Substitutions in a minibinder against L-carnitine dehydrogenase

The target is L-carnitine dehydrogenase from Alphaproteobacteria.

Target sequence: MSGPHRSSLLTVKPEWIDHNGHLNMAYYNVLFDNAADEFFAEFGIGLEYIQRTGFSTFSAEFHVCYLREIHEGNQVYVTSQLLDLDEKRFHFFQELHHADGWLSATGEGLGLHVDLAGPKVVPMPPETYDKIAAIYEDHRNLPRPARAGRRIGIKRK

Starting binder: SKEAEERVKQMAKEYVEKRGYKVLKVEPMMKSEIVVNKNGEKVKLYAFKVPLIAEKDGRTYFFLFKFLKAGDKEPKLINVLLAQLS

Structure prediction before any mutation:
């Protein structure tokens, strides 16, 4: 068991930084999406797949918790873990970490497999499904992220 | 190219405007390319990620559009991420 997928180091671009030297909240989504591209490539869903099949993925939901600010010049990486899977959909949890290891933000998403010609949600081809299912078998044995399923609200003890 | 960049930017604006959003800002896009082998021929694929901030019903939203351009063909929308900011 190898743990969650870990992205390459991602560089925070200067144009994403606000006047205080902090990453603007909107651009956390770009970092998560870049890491998702790397993760989806592990089971064959990338640009070549899309061109070849006409199938892609769409985000149905994506929820971000902002925990500790990222500053200009920081490097980060993103971990990605599958929480659930069926033939058309994948539920995943991402953690954005500063290169020193500390947790900056979390992202929880629901992805849909889509035929672009519709557009319409469709099952993954068996070969593709088998690849992501193998990854899910590895990931389901990992600890469930403490913040998975978190709802907005005042947390009381 | 600059023509492709302007085209995908316009496609992103049209997408959100047709759905009742007001475009507040289109941020600088991210671009990449790869070469794939299709039936013995090499084809260049160009990907564009277009960040866009929009407003609807007093709320602010972030869109991330992804387009794929195969060689000289028209760019095709291949993914949209939507997140509410406020």
């Amino acid at each position: 068991m190898s743990g969650p997928h870990r992205s390459s180091l991602l560089t925070v671009k200067p144009e994403w930084i606000d006047h205080n030297g902090h990453l603007n909240m909107a651009y956390y989504n770009v970092l998560f999406d870049n890491a998702a591209d790397e993760f989806f490539a592990e089971f064959g869903i990338g640009l070549e797949y899309i061109q070849r099949t006409g199938f892609s993925t769409f985000s149905a939901e994506f929820h971000v918790c902002y925990l500790r600010e990222i500053h200009e010049g920081n490097q980060v990486y993103v971990t990605s873990q599958l929480l659930d899977l069926d033939e058309k959909r994948f539920h995943f949890f991402q953690e954005l970490h500063h290169a020193d290891g500390w947790l900056s933000a979390t992202g929880e998403g629901l992805g849909l497999h889509v035929d672009l010609a519709g557009p319409k949600v469709v099952p993954m081809p068996p070969e593709t499904y088998d690849k992501i299912a193998a990854i899910y078998e590895d990931h389901r044995n990992l600890p469930r992220p403490a913040r998975a399923g978190r709802r907005i609200g005042i947390k009381r003890k | 190219s600059k023509e492709a960049e302007e085209r995908v930017k316009q496609m992103a604006k049209e997408y959100v405007e047709k759905r009742g959003y007001k475009v507040l800002k289109v941020e600088p896009m991210m671009k990449s390319e790869i070469v794939v082998n299709k039936n013995g021929e090499k084809v260049k694929l160009y990907a564009f990620k277009v960040p866009l901030i929009a407003e609807k019903d007093g709320r602010t939203y972030f869109f991330l559009f992804k387009f794929l351009k195969a060689g000289d063909k028209e760019p095709k929308l291949i993914n949209v991420l939507l997140a509410q900011l406020s």

All structures here are computed, as is every judgment that a change raises, lowers or preserves binding.

This design carries Val36→Lys and Ile78→Val and is predicted to underperform the starting binder, which serves as the template. Both positions lie in binder strands. Lys36 rests against target Glu48, as valine did. Val78 keeps the backbone hydrogen bond to target Ser56 and the contact with Leu116 but no longer reaches Ile50, so the shorter side chain may leave a hydrophobic patch underfilled.

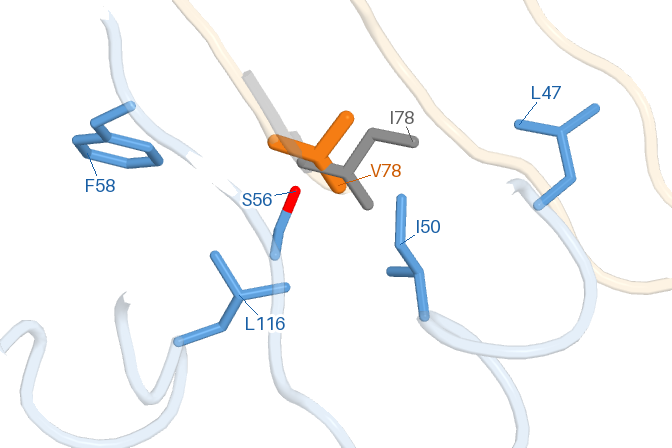
Ile78→Val near target Ile50, Ser56 and Leu116, with the old side chain in gray, the new one in orange and target residues in blue. Throughout, dashed lines are the polar contacts of just the one model drawn; a bond that most other predictions lack is treated as absent in the text.

The predicted consequence of Met30→Glu and Leu64→Thr is greatly weakened binding. In the template, both strand residues lie against target Val30, and Leu64 also touches Asp33. The variant cannot be placed reliably on the target. Putting polar groups where two hydrophobic side chains covered a valine is a plausible cause.

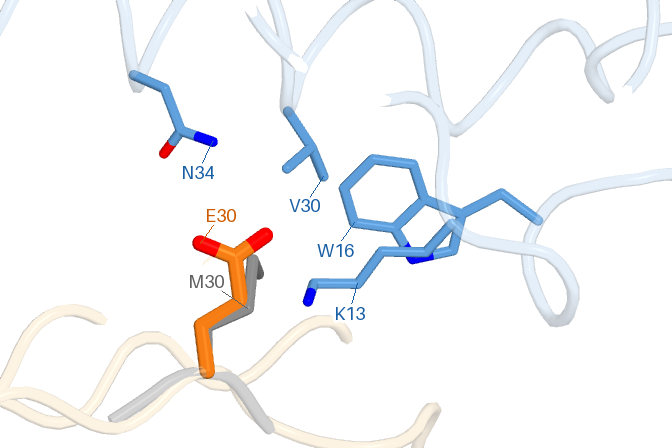
Met30→Glu, laid onto the earlier design's pose, with target Lys13, Trp16, Val30 and Asn34.

With Glu27→Leu and Val36→Lys, the binder is expected to hold the target less firmly. Leu27, in a loop, still touches target Tyr27 but cannot make glutamate's hydrogen bond to it, and Lys36 has no lasting contact. Binder Val80 gains contacts with target Phe58 and Ser59, but the hold on target Leu47 and Ile50 loosens, which may outweigh that gain.

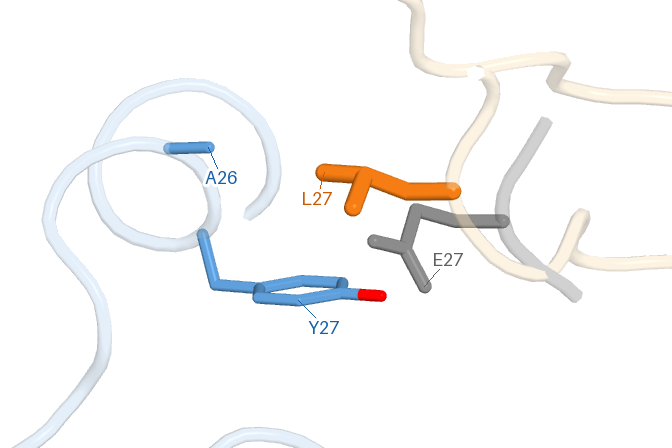
Glu27→Leu with target Ala26 and Tyr27.

Pairing Glu27→Phe with Leu64→Pro sharply weakens predicted binding, and no dependable complex emerges. Phenylalanine cannot replace the hydrogen bond to target Tyr27. Proline lacks a backbone NH and may disrupt the strand that holds position 64 against target Val30 and Asp33.

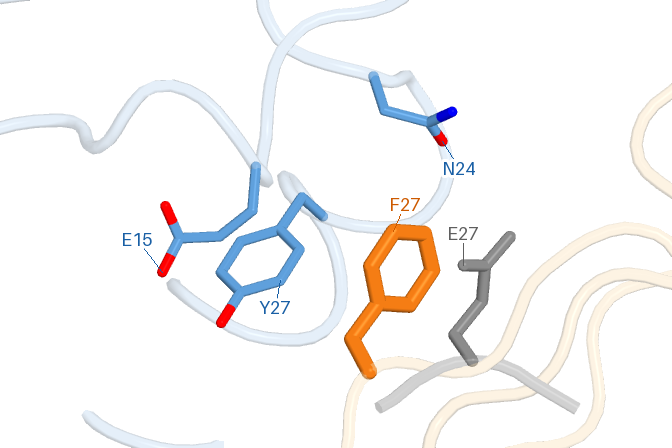
Glu27→Phe with target Glu15, Asn24 and Tyr27.

Together, Glu27→Thr, Met29→Glu and Ala83→Met make predicted binding stronger. Thr27 keeps a hydrogen bond to target Tyr27 and now lies against Glu15. On the adjoining strand, Glu29 hydrogen-bonds to target Asn34, where methionine had no stable partner. Met83, on the final strand, reaches target Ala26, whereas alanine only grazed Asn29.

The binder also shifts: its Lys25 engages target Glu15, Val35 replaces Val36 against target Glu48, and Met30 leaves target Val30. No single substitution can be credited, and all three enter the new template.

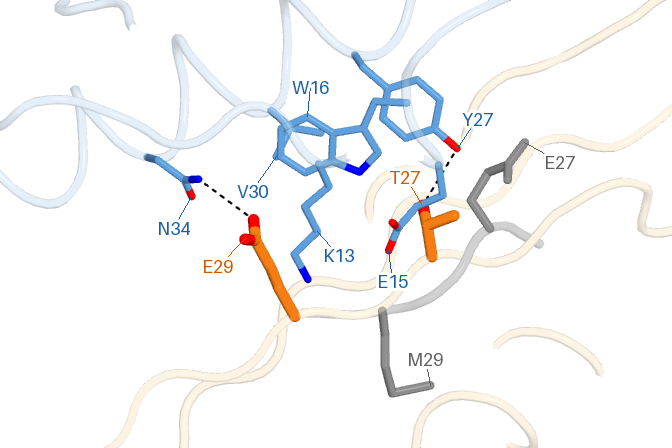
Glu27→Thr and Met29→Glu with target Lys13, Glu15, Trp16, Tyr27, Val30 and Asn34.

For binding to the target, Glu29→Met with Ile78→Thr is predicted to be very harmful. Restoring methionine removes the hydrogen bond to target Asn34. Binder Lys25 and Thr27 leave target Glu15, and several contacts of the starting binder return, suggesting that Glu29 helps hold the shifted position. Thr78 still touches target Leu116, though with a smaller, more polar side chain.

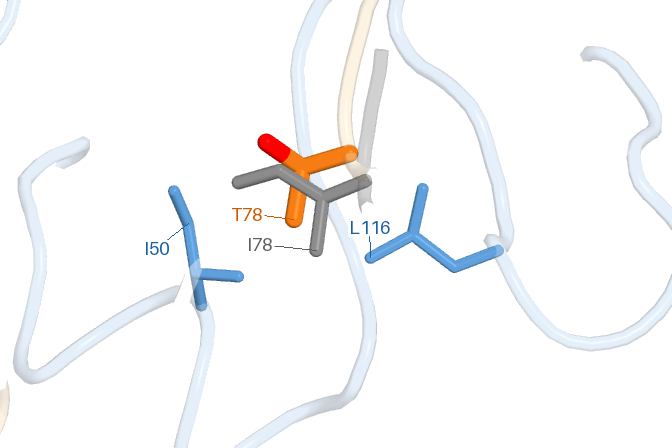
Ile78→Thr with target Ile50 and Leu116.

The design with Ala47→Trp and Lys66→Leu falls far behind the template in predicted binding and has no well-defined placement. Binder Ala47 sits in a strand against target Leu47, where tryptophan may be too large. Leucine at 66, on the neighboring strand, cannot form lysine's salt bridge to target Asp33.

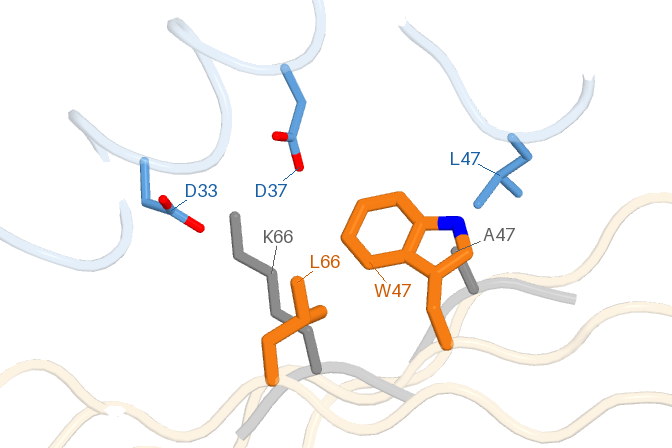
Ala47→Trp and Lys66→Leu with target Asp33, Asp37 and Leu47.

From Glu33→Tyr and Leu85→Gln, the computed result is much weaker binding. Binder Tyr33, in a strand, settles against target Leu47, which glutamate only brushed. Near the binder's C-terminus, however, Gln85 contacts target Met25 instead of Ala26, and Met83 also leaves Ala26. Losing this hydrophobic cover may cost more than the tyrosine adds.

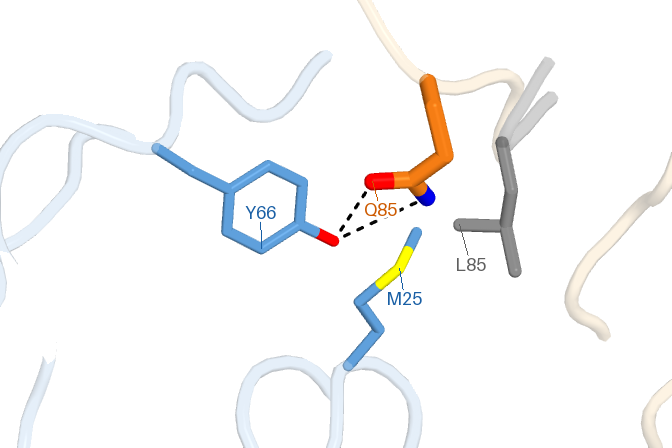
Leu85→Gln, with the old binder laid onto the new pose, near target Met25 and Tyr66.

Carrying Pro28→Arg and Glu33→Ala, the binder grips the modelled target less firmly. Before and after, loop position 28 only skims target Lys13, and position 33 only skims Leu47, so their own contacts do not explain the result. The effect may be indirect: binder Leu68 loses target Ile50 and Met83 loses Ala26, although Glu29 gains Trp16.

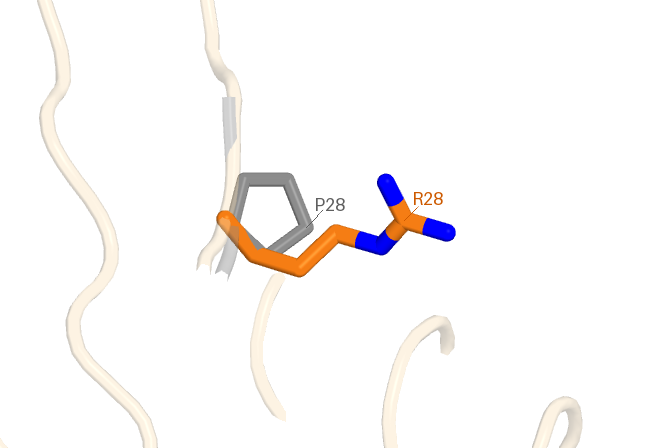
Pro28→Arg, with no target residue close enough to be drawn.

Combining Lys49→His, Leu68→Gln and Met83→Leu greatly reduces predicted binding. From its central strand, binder Lys49 forms salt bridges to target Asp33 and Asp37 and a hydrogen bond to Asn34. Histidine hydrogen-bonds to all three but is mostly uncharged, and the salt bridges disappear. Gln68 stays against target Ile50 and trades its Gln51 contact for a hydrogen bond to the Leu47 backbone, while Leu83 falls short of Ala26. Hydrogen bonds seem a poor exchange for charge pairing and hydrophobic contact here.

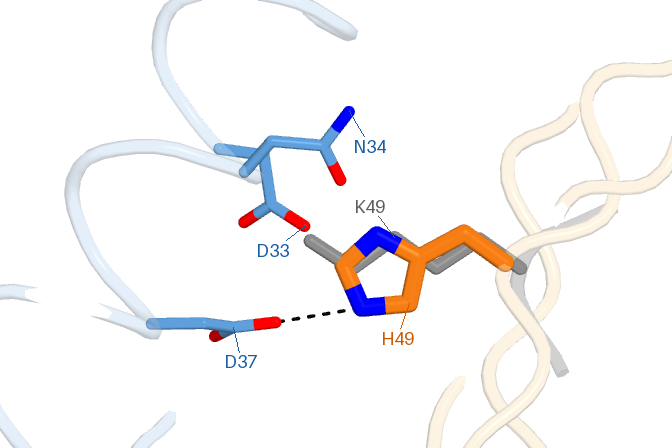
Lys49→His with target Asp33, Asn34 and Asp37.

Glu29→Gln and Ile78→Val make computed binding far weaker. Gln29 retains the hydrogen bond to target Asn34 and Val78 still touches Leu116, so the contacts offer no explanation. The negative charge at 29 may matter, with target Lys13 nearby, or isoleucine's bulk may, since Val78 also appeared in an earlier weaker design.

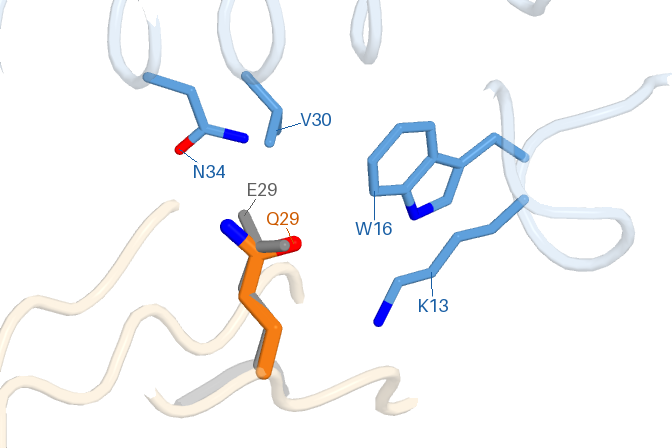
Glu29→Gln with target Lys13, Trp16, Val30 and Asn34.

The pair Phe62→Tyr and Lys66→Val is predicted to be severely detrimental, leaving the binder's position uncertain. On the same strand, tyrosine adds a hydroxyl to the ring that covers target Ala26, and valine removes the salt bridge to Asp33. Both designs that replace Lys66 fare badly, which points to a need for its charge, though neither changes it alone.

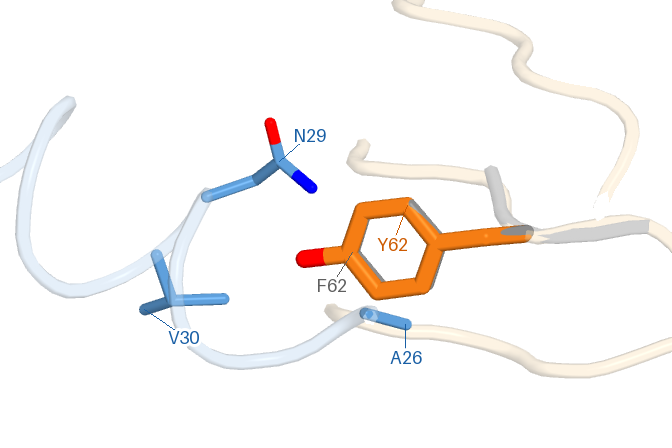
Phe62→Tyr, laid onto the earlier design's pose, with target Ala26, Asn29 and Val30.

This design bears Thr27→Val, Leu45→Phe and Pro51→Trp, and its predicted binding is far below the template's, with no trustworthy fit to the target. Valine lacks the hydroxyl that bonds to target Tyr27. In one binder strand, Leu45 meets target Leu47 and Gln51, and Pro51 sits against Tyr27 and Val30. Large rings may crowd either site.

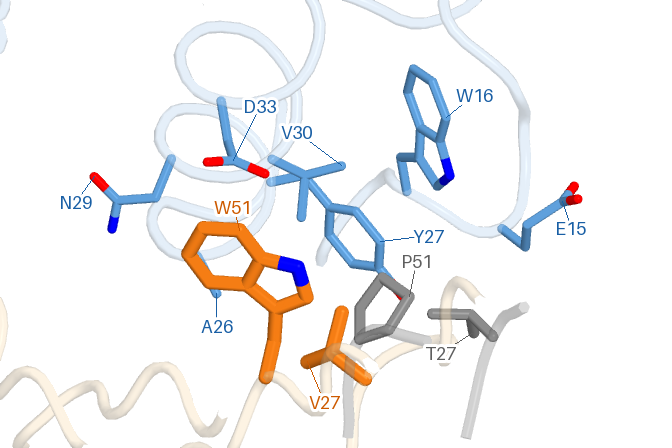
Pro51→Trp and Thr27→Val with target Glu15, Trp16, Ala26, Tyr27 and Val30.

The expected effect of Asn39→Lys and Leu45→Met is strengthened binding. Loop position 39 has no persistent target contact with either side chain, and Met45 touches target Leu47 and Gln51, just as leucine did. Elsewhere, binder Glu29 moves against target Lys13 and Trp16, and Glu33 against Leu47, while Thr27 loses its hydrogen bond to Tyr27. Flexible methionine may let the surfaces settle together, but its contribution is not isolated. Both substitutions join the template.

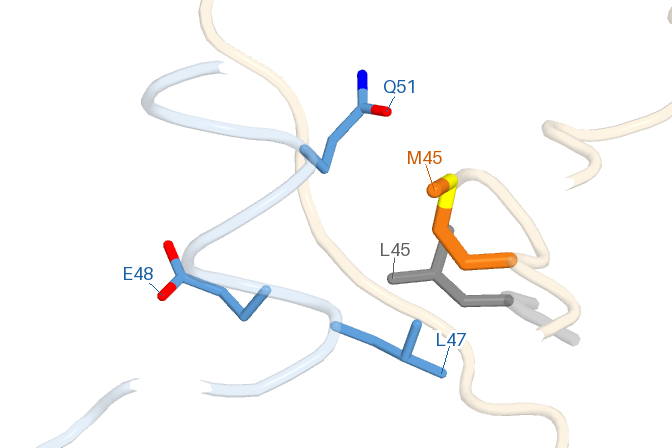
Leu45→Met with target Leu47, Glu48 and Gln51.

With Thr27→Glu and Met83→Ala, both returns to starting residues, the binder is predicted to hold the target less tightly. Glu27 brings a negative charge close to target Glu15, probably causing repulsion, and Ala83 gives up the contact with Ala26. Binder Pro28 also loses a backbone hydrogen bond to target Lys13.

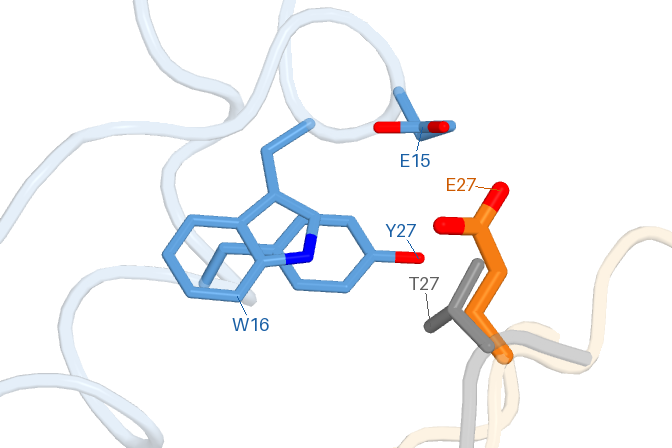
Thr27→Glu with target Glu15, Trp16 and Tyr27.

Introducing Leu24→Lys and Ala70→Glu improves predicted binding. Both are strand positions: 24 has no stable target contact before or after, and 70 only grazes target Gln51. Binder Thr27 regains its hydrogen bond and packing with target Tyr27, while some contacts with Lys13 and Glu15 are lost. These changes do not clearly account for the gain. Both substitutions are kept.

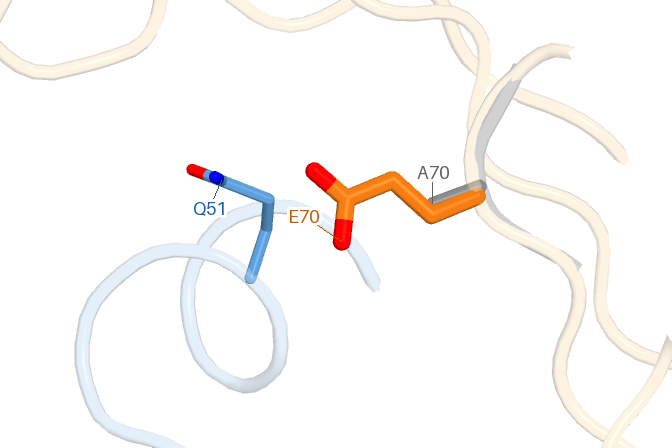
Ala70→Glu with target Gln51.

That design is the best overall, with a confidently modelled interface and predicted binding far better than the starting binder's. It carries Leu24→Lys, Glu27→Thr, Met29→Glu, Asn39→Lys, Leu45→Met, Ala70→Glu and Ala83→Met.

Final binder: SKEAEERVKQMAKEYVEKRGYKVKKVTPEMKSEIVVNKKGEKVKMYAFKVPLIAEKDGRTYFFLFKFLKEGDKEPKLINVLLMQLS

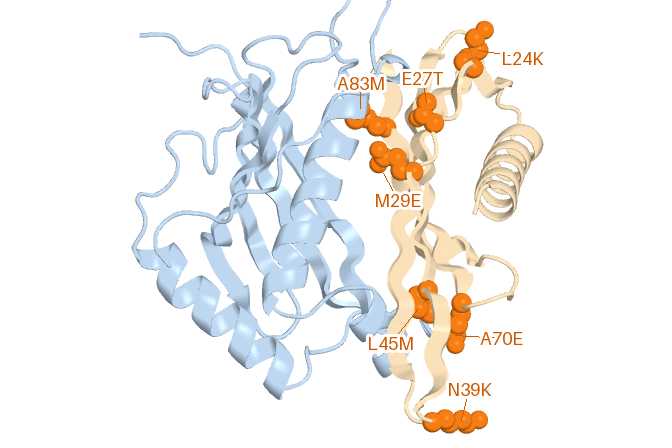
The whole final complex, with the target in pale blue, the binder in pale orange and side chains that differ from the start as orange spheres.

Because substitutions were always tested in groups, preferences at single positions are inferences. The predictions favor lysines at binder positions 49 and 66, facing target Asp33 and, for Lys49, Asp37 and Asn34. They favor glutamate at 29, which in the final model forms a salt bridge with target Lys13, lies against Trp16 and hydrogen-bonds to Asn34. Position 27 appears to suit small, polar, uncharged threonine between target Glu15 and Tyr27, with Lys25 bonding to the Glu15 backbone.

The predictions also favor hydrophobic cover on two patches. Binder Phe62, Met83 and Leu85 surround target Ala26, with compact Pro51 against nearby Tyr27 and Val30. Binder Val35, Met45 and Leu68 cover the helical stretch from target Leu47 to Gln51. Met30, Leu64 and Ile78 are best retained, since every design replacing one fares worse.

The changes to avoid, by these predictions, are removing the charge at binder positions 29, 49 or 66, placing an acid beside target Glu15, shortening or adding polarity to the hydrophobic side chains, and putting large aromatic rings at binder positions 45, 47 or 51.